Mutational analysis of a minibinder against a PadR-family domain

The target was the N-terminal domain-containing PadR transcription regulator from a TACK group archaeon.

Target sequence: MMFLEKISREMRERIVKGFLDIAIMAKLREGNPMSGYDVIAFVHEEFGILLSSGTVYSVLYSMERNGLVRGMWTKRKRVYKLTGRGEEIIKAVLNLIEEIQKTVKLLIGSK

Starting binder: PSEEKIKKILEVYRDVIEKNKVKDVDWDEFAKEFEKDAKAVKYPEDFVDFFAILVLLITGKDAEKYLDAVYEGLKKVFQ

Predicted structure:
């Protein structure tokens, strides 16, 4: 049992890190801006994974450079909110969920 | 940020921890965790959030009541 749980945890972490920008955009569609702390808390609560600050800030800054989110300064914390372009992208990605699943199955040899 | 600015930010964190007697923070462990990721953080308000993340990582406790002090200290570094 521990062997299968270890593989499952490692695969979950790989998937979360590989899709972190998408996960952040999907959460931001709920309407609440998020700080880096909020992203770490969200991922930990939902997936049991504690991301490093370096990973989270690197992804957030990359998303901002690409116009997917916009950082906003409050009195003492920076929060990130979805842009119009980010909204378009996450909507398109969510409409492709079935195609993504099919592609992954083909990639690993399962139909 | 520059190496000089990173040092000043860490000094702000130290001053807040000492002045407010933040419990259960091993300074050497805190400084070590800070050094791992400090170069990845850019904006002053993200450094306020970074302090909170480090306190949570080290102690398991939120740092909300100290964040105004952190922010005030960081304003001087980023002027």
């Amino acid at each position: 049992m521990m062997f299968l749980e270890k593989i499952s945890r490692e695969m979950r972490e790989r998937i979360v890190k590989g899709f972190l920008d998408i996960a952040i955009m999907a959460k931001l569609r709920e309407g609440n801006p998020m700080s880096g702390y909020d992203v770490i808390a969200f991922v930990h609560e939902e997936f049991g994974i504690l991301l490093s600050s370096g990973t989270v800030y690197s992804v957030l800054y990359s998303m901002e450079r690409n116009g997917l989110v916009r950082g906003m300064w409050t009195k003492r914390k920076r929060v990130y909110k979805l842009t119009g372009r980010g909204e378009e992208i996450i909507k398109a990605v969510l409409n492709l969920i079935e195609e993504i699943q099919k592609t992954v199955k083909l990639l690993i040899g399962s139909k | 940020p520059s190496e000089e600015k990173i040092k000043k930010i860490l000094e702000v964190y130290r001053d807040v921890i000492e002045k407010n007697k933040v419990k259960d923070v091993d300074w050497d462990e805190f400084a070590k965790e800070f050094e791992k990721d400090a170069k990845a953080v850019k904006y002053p308000e993200d450094f306020v959030d970074f302090f909170a993340i480090l306190v949570l990582l080290i102690t398991g406790k939120d740092a909300e009541k100290y964040l105004d002090a952190v922010y005030e200290g960081l304003k001087k570094v980023f002027q």

The site comprised a helical surface of the target, bearing Tyr37, Ser53, Gly54, Tyr57 and Tyr61, and a neighbouring strand-and-loop segment bearing Trp73, Arg76, Lys77, Arg78 and Tyr80. All structures and binding effects were model predictions, plausible estimates rather than measurements.

1. The first round combined p.Asp37Glu and p.Glu45Leu, and computed binding fell sharply. Binder Asp37 had hydrogen-bonded to the backbone of target Gly54, while binder Glu45 lay against target Trp73, Arg76, Lys77 and Arg78. Removing an acid from this basic patch may have been costly, but no reliable complex was obtained and neither mutation was isolated.

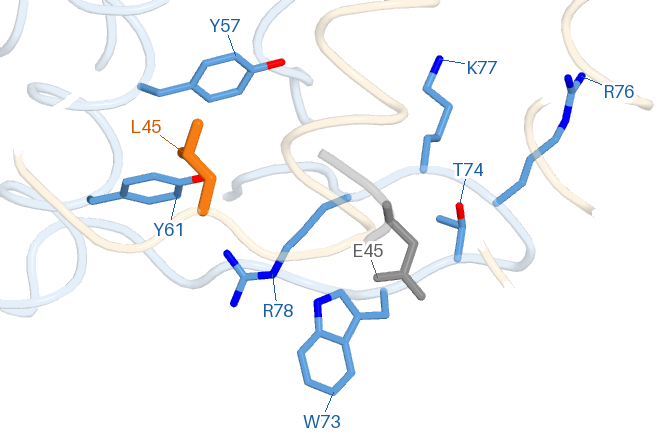
p.Glu45Leu overlaid on the earlier pose near target Trp73 and Arg76 to Arg78, with the old side chain gray, the new one orange and the target's residues blue. These views use one predicted model apiece and draw its polar contacts as dashes; the text counts only contacts that most of the models share.

2. Together, p.Val48Ile and p.Asp68Ser were predicted to be very damaging. Binder Val48 had only grazed target Arg76, whereas binder Asp68 formed a salt bridge with it. Serine cannot supply that charge, a possible explanation, although the variant's placement was uncertain.

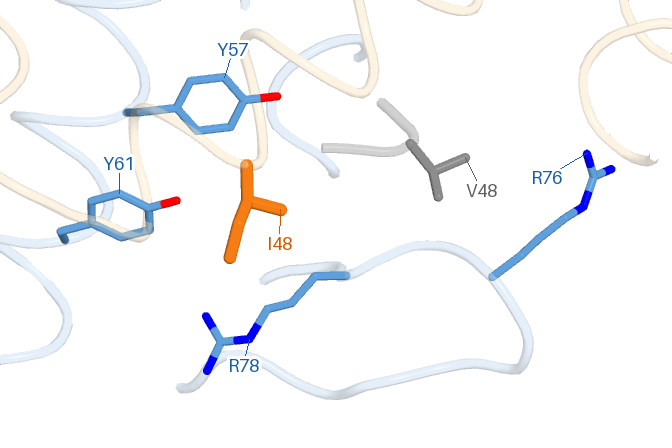
p.Val48Ile overlaid on the earlier pose near target Arg76 and Arg78.

3. Pairing p.Tyr43Leu with p.Glu45Arg was predicted to impair binding severely. No dependable pose emerged. The binder gave up a ring that had rested on target Tyr61, Trp73 and Arg78, and gained a positive charge beside a basic patch; either could have mattered.

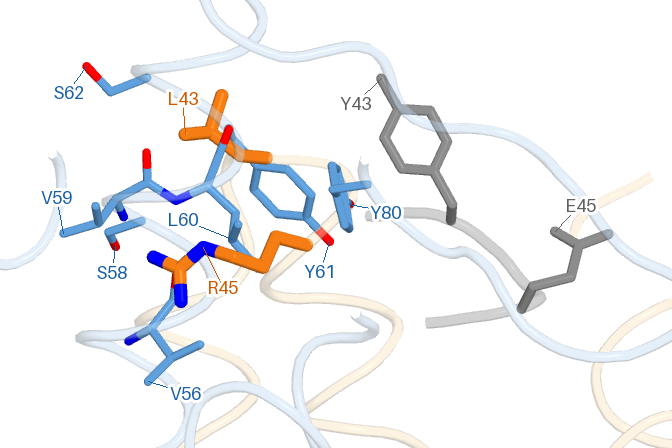
p.Tyr43Leu and p.Glu45Arg overlaid on the earlier pose, with target Tyr61 and Tyr80.

4. With p.Lys39Ser and p.Val41Ile, computed binding went up, and the variant became the current lead. Binder position 39 had no stable target contact before or after. In the binder's loop, Ile41 lay against target Tyr57 as valine had, perhaps covering the ring better with its extra carbon. The contacts did not establish this, and binder Tyr43 and Asp46 lost packing against target Trp73 and Tyr61, respectively.

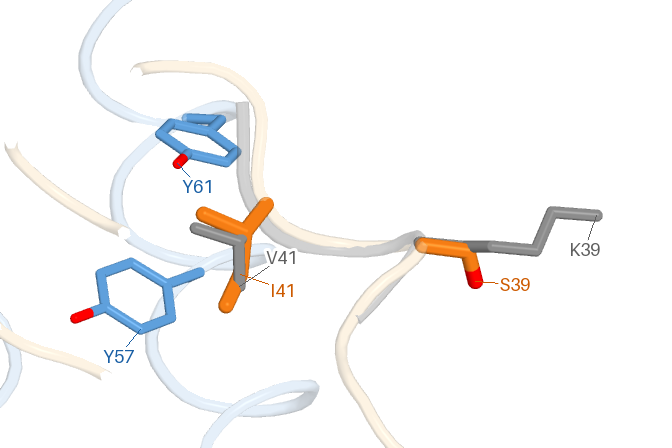
p.Val41Ile and p.Lys39Ser, with target Tyr57 and Tyr61.

5. Computed binding dropped steeply with p.Ile41Thr and p.Ile53Val. Both binder isoleucines had touched target Tyr57, and Ile53, in helix 3, also met target Tyr37 and Ile40. Smaller replacements, one of them polar, plausibly weakened this hydrophobic packing, though the model could not place the variant with confidence.

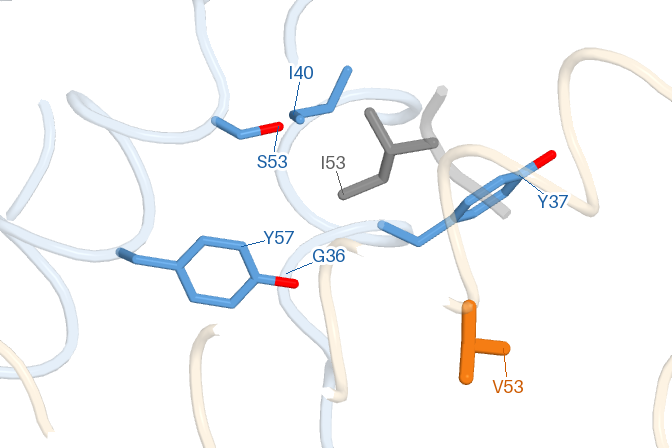
p.Ile53Val overlaid on the earlier pose near target Tyr37, Ile40 and Tyr57.

6. Alone, p.Phe50Arg was predicted to be strongly damaging. The helix 3 arginine kept phenylalanine's contact with target Ser53 and added a hydrogen bond to it. However, binder Asp37 lost its bond to that residue's backbone, and binder Glu45 and Asp68 lost packing against target Arg76. A flexible, charged side chain apparently supported the interface less well than the ring.

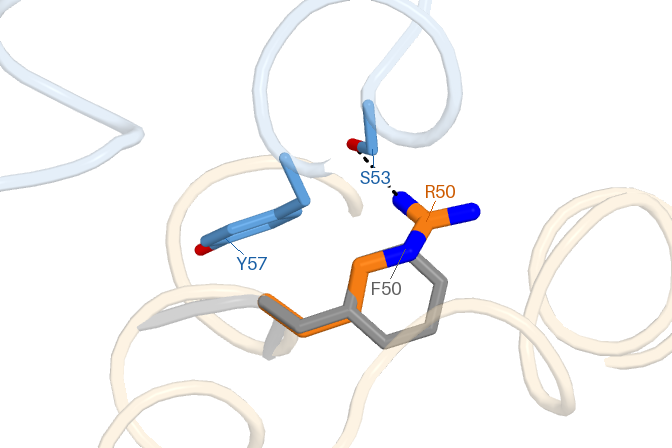
p.Phe50Arg beside target Ser53 and Tyr57.

7. Introducing p.Tyr43Arg with p.Tyr71Leu lowered computed binding greatly. Binder Arg43 retained contact with target Tyr61 and formed a salt bridge with target Glu64, but sat close to the like charge of target Arg78. Binder Leu71 kept tyrosine's contact with target Arg76 and added Trp73, while binder Glu45 lost packing against target Arg76 and Lys77. Repulsion or the loss of either ring may have outweighed the new contacts.

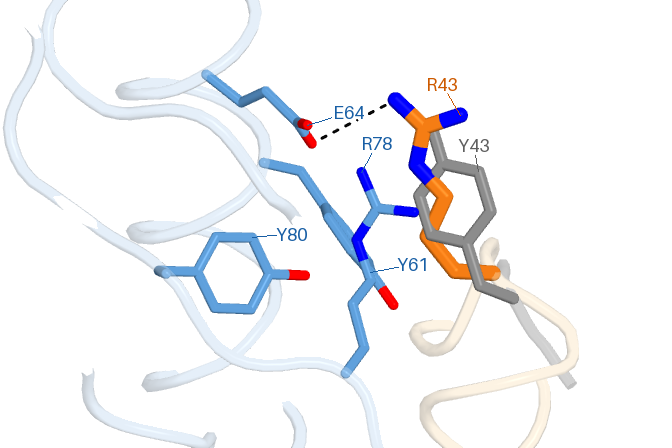
p.Tyr43Arg among target Tyr61, Glu64, Arg78 and Tyr80.

8. The mutation p.Val55Tyr was predicted to be tolerated, with little change, and was not retained. Neither residue at this helix 3 position engaged the target consistently. Added packing elsewhere, of binder Ala40 against target Gly54 and binder Asp46 against target Tyr61, brought no evident benefit.

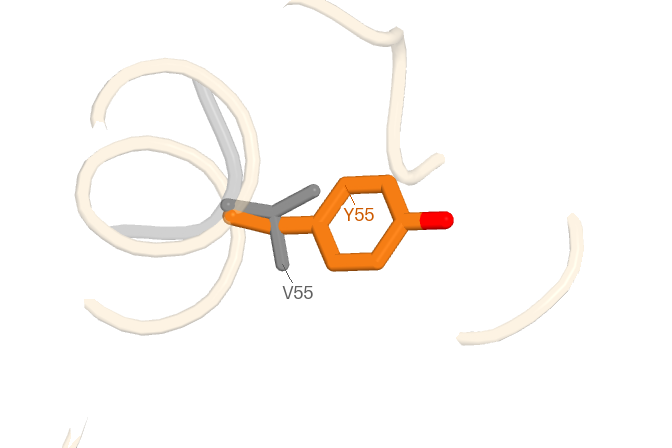
p.Val55Tyr, with no target residue near enough to be drawn.

9. Combining p.Glu45Asp with p.Tyr71Leu was predicted to impair binding markedly. In the current lead, binder Glu45 hydrogen-bonded to target Trp73 and binder Tyr71 lay against target Arg76. Aspartate kept the charge but may have lacked the reach. Without a trustworthy pose, and with Leu71 also present, this remained conjecture.

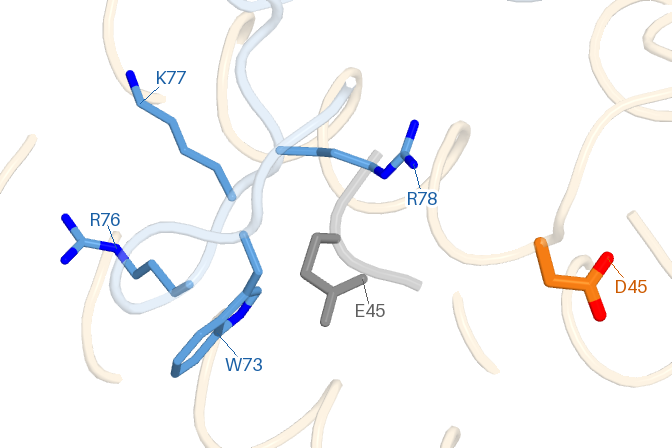
p.Glu45Asp overlaid on the earlier pose near target Trp73 and Arg76 to Arg78.

10. Computed binding went far down with p.Asp37Asn and p.Glu45Lys. Binder Asn37 kept the hydrogen bond to the target's Gly54 backbone but lost that to Ser53. Binder Lys45 exchanged the bond to target Trp73 for bonds to the target's backbone at Thr74 and Lys75. Binder Asp49 also lost its bond to target Tyr57. The new bonds seemingly could not compensate for removing both acids.

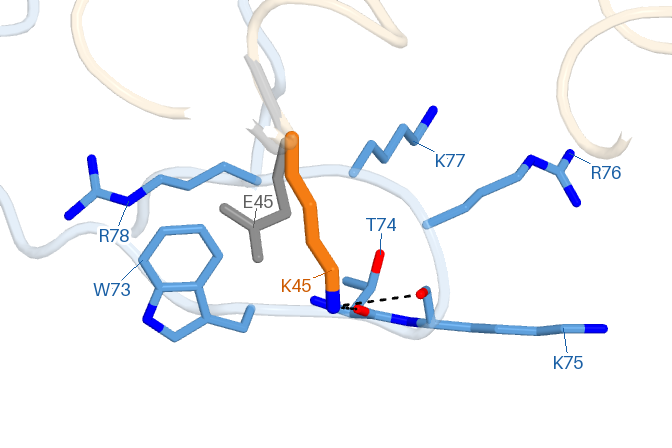
p.Glu45Lys beside target Trp73 to Arg78.

11. The single mutation p.Ile53Phe was predicted to be highly damaging. Binder Phe53 still met target Tyr37 and Ile40, but no longer Tyr57. Since the pair containing valine had also fared poorly, this position probably required isoleucine's particular shape as well as hydrophobicity.

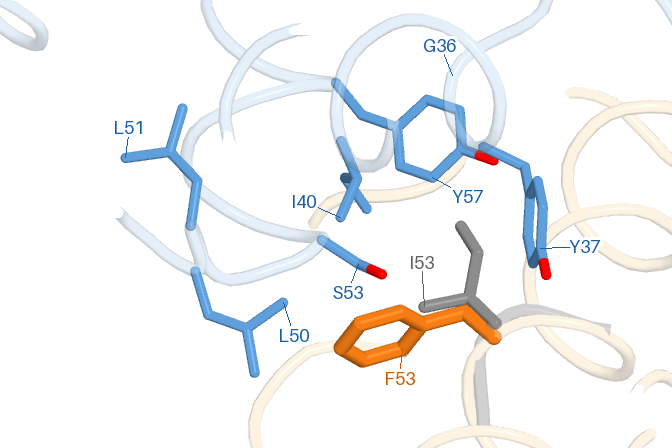
p.Ile53Phe near target Tyr37, Ile40 and Tyr57.

12. With p.Asp46Asn, computed binding declined substantially. Binder Asn46 preserved the hydrogen bonds to target Tyr61 and Tyr80, but its backbone bond to target Tyr57 disappeared, as did binder Glu45's packing against target Arg76. Because the two side chains are nearly identical in shape, the likeliest cause was the loss of negative charge beside target Arg78.

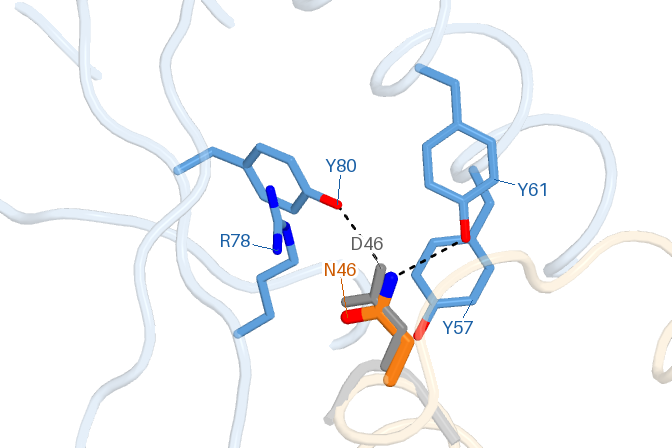
p.Asp46Asn among target Tyr57, Tyr61, Arg78 and Tyr80.

13. The mutation p.Leu56Lys was predicted to improve binding and entered the current lead. Both residues at this helix 3 position rested on target Tyr37, so the contacts did not explain the gain. Lysine can lay its carbon chain along a ring while leaving its charge in water, which may have suited this position.

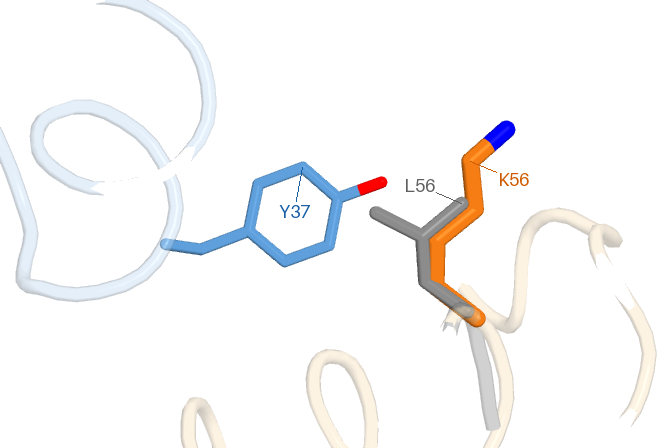
p.Leu56Lys beside target Tyr37.

14. Jointly, p.Glu35Tyr and p.Asp49Val were predicted to be advantageous, and both were carried forward. Binder position 35 remained without stable target contact. Binder Asp49 had hydrogen-bonded to target Ser35, Tyr57 and the backbone of Gly36 and Tyr37; valine instead packed against target Ser35, Tyr37 and Lys77. Binder Glu45 gained a backbone-to-backbone bond with target Arg78, and binder Glu64 and Leu67 reached target Lys77, the former through a salt bridge. Target Tyr57 lost its contact with binder Ile53 and its bond to the binder's Asp46 backbone, so neither appeared essential. Avoiding burial of a charge may have helped, although Val49 was not tested alone.

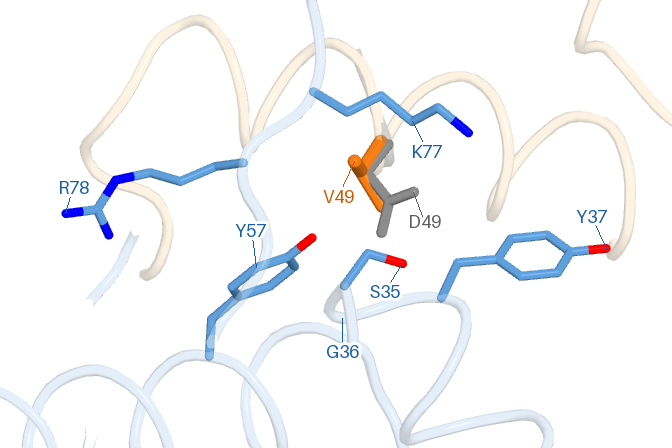
p.Asp49Val near target Ser35, Tyr37, Tyr57 and Lys77.

15. For p.Asp37Trp with p.Glu64Pro, computed binding went down drastically, and no convincing complex resulted. Tryptophan put a bulky ring where binder Asp37 had bonded to the target's backbone. Proline removed the acid that bridged to target Arg76 and Lys77, and may have distorted binder helix 4.

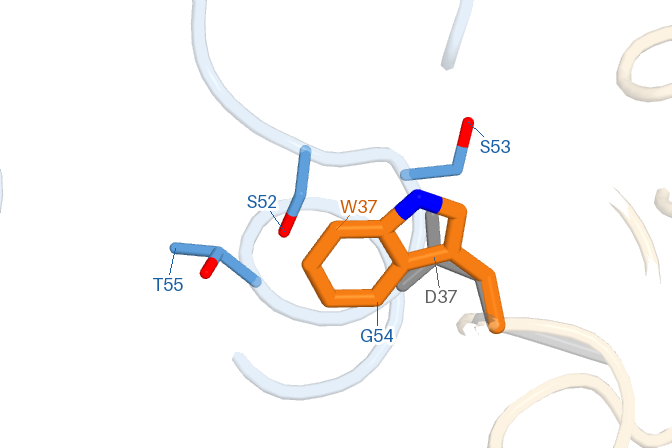
p.Asp37Trp overlaid on the earlier pose near target Ser52 to Thr55.

16. The pair p.Asp37Asn and p.Ala40Gly was predicted to impair binding heavily. Binder Asn37 again lost the bond to the target's Ser53 backbone. Binder Gly40 gave up alanine's packing against target Gly54 and only brushed target Tyr57 and Tyr61. Binder Glu45 lost its bond to target Trp73, and binder Glu64 and Leu67 released target Lys77. Either mutation might have loosened helix 2 and shifted the interface.

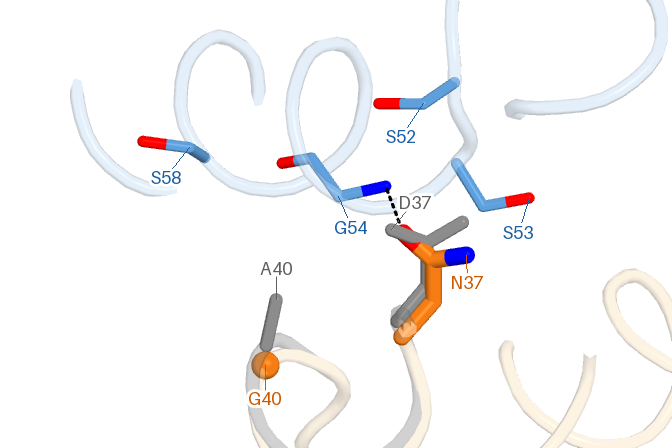
p.Asp37Asn and p.Ala40Gly near target Ser53, Gly54 and Ser58.

The best design was that of round 14, carrying p.Glu35Tyr, p.Lys39Ser, p.Val41Ile, p.Asp49Val and p.Leu56Lys. Its predicted binding far exceeded that of the starting binder, and its interface was modelled with confidence.

Final binder: PSEEKIKKILEVYRDVIEKNKVKDVDWDEFAKEFYKDASAIKYPEDFVVFFAILVKLITGKDAEKYLDAVYEGLKKVFQ

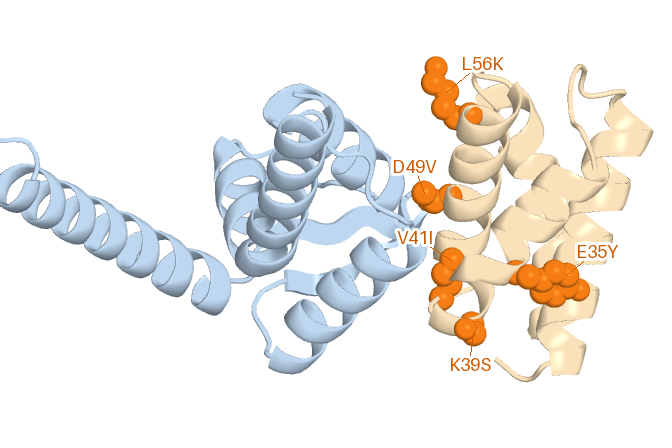
The final complex, with the target pale blue, the binder pale orange and side chains differing from the start as orange spheres.

Overall, the predictions favored acidic binder residues facing the target's Arg76 to Arg78 segment: Asp46 most clearly and, on evidence from paired mutations, Glu45, Glu64 and Asp68. They also favored binder Asp37 against the target's backbone at Ser53 and Gly54, with Ala40 alongside.

Around the target's Tyr37, Tyr57 and Tyr61, the preferred designs packed closely through binder Ile41, Tyr43, Val49, Ile53 and Lys56, with binder Phe50 against target Ser53 and binder Tyr71 against target Arg76. The predictions argued against neutralizing or reversing the acids at binder positions 37, 45 and 46, placing arginine at 43 or 50, and resizing Ile53. Added hydrogen bonds or salt bridges did not by themselves ensure better computed binding.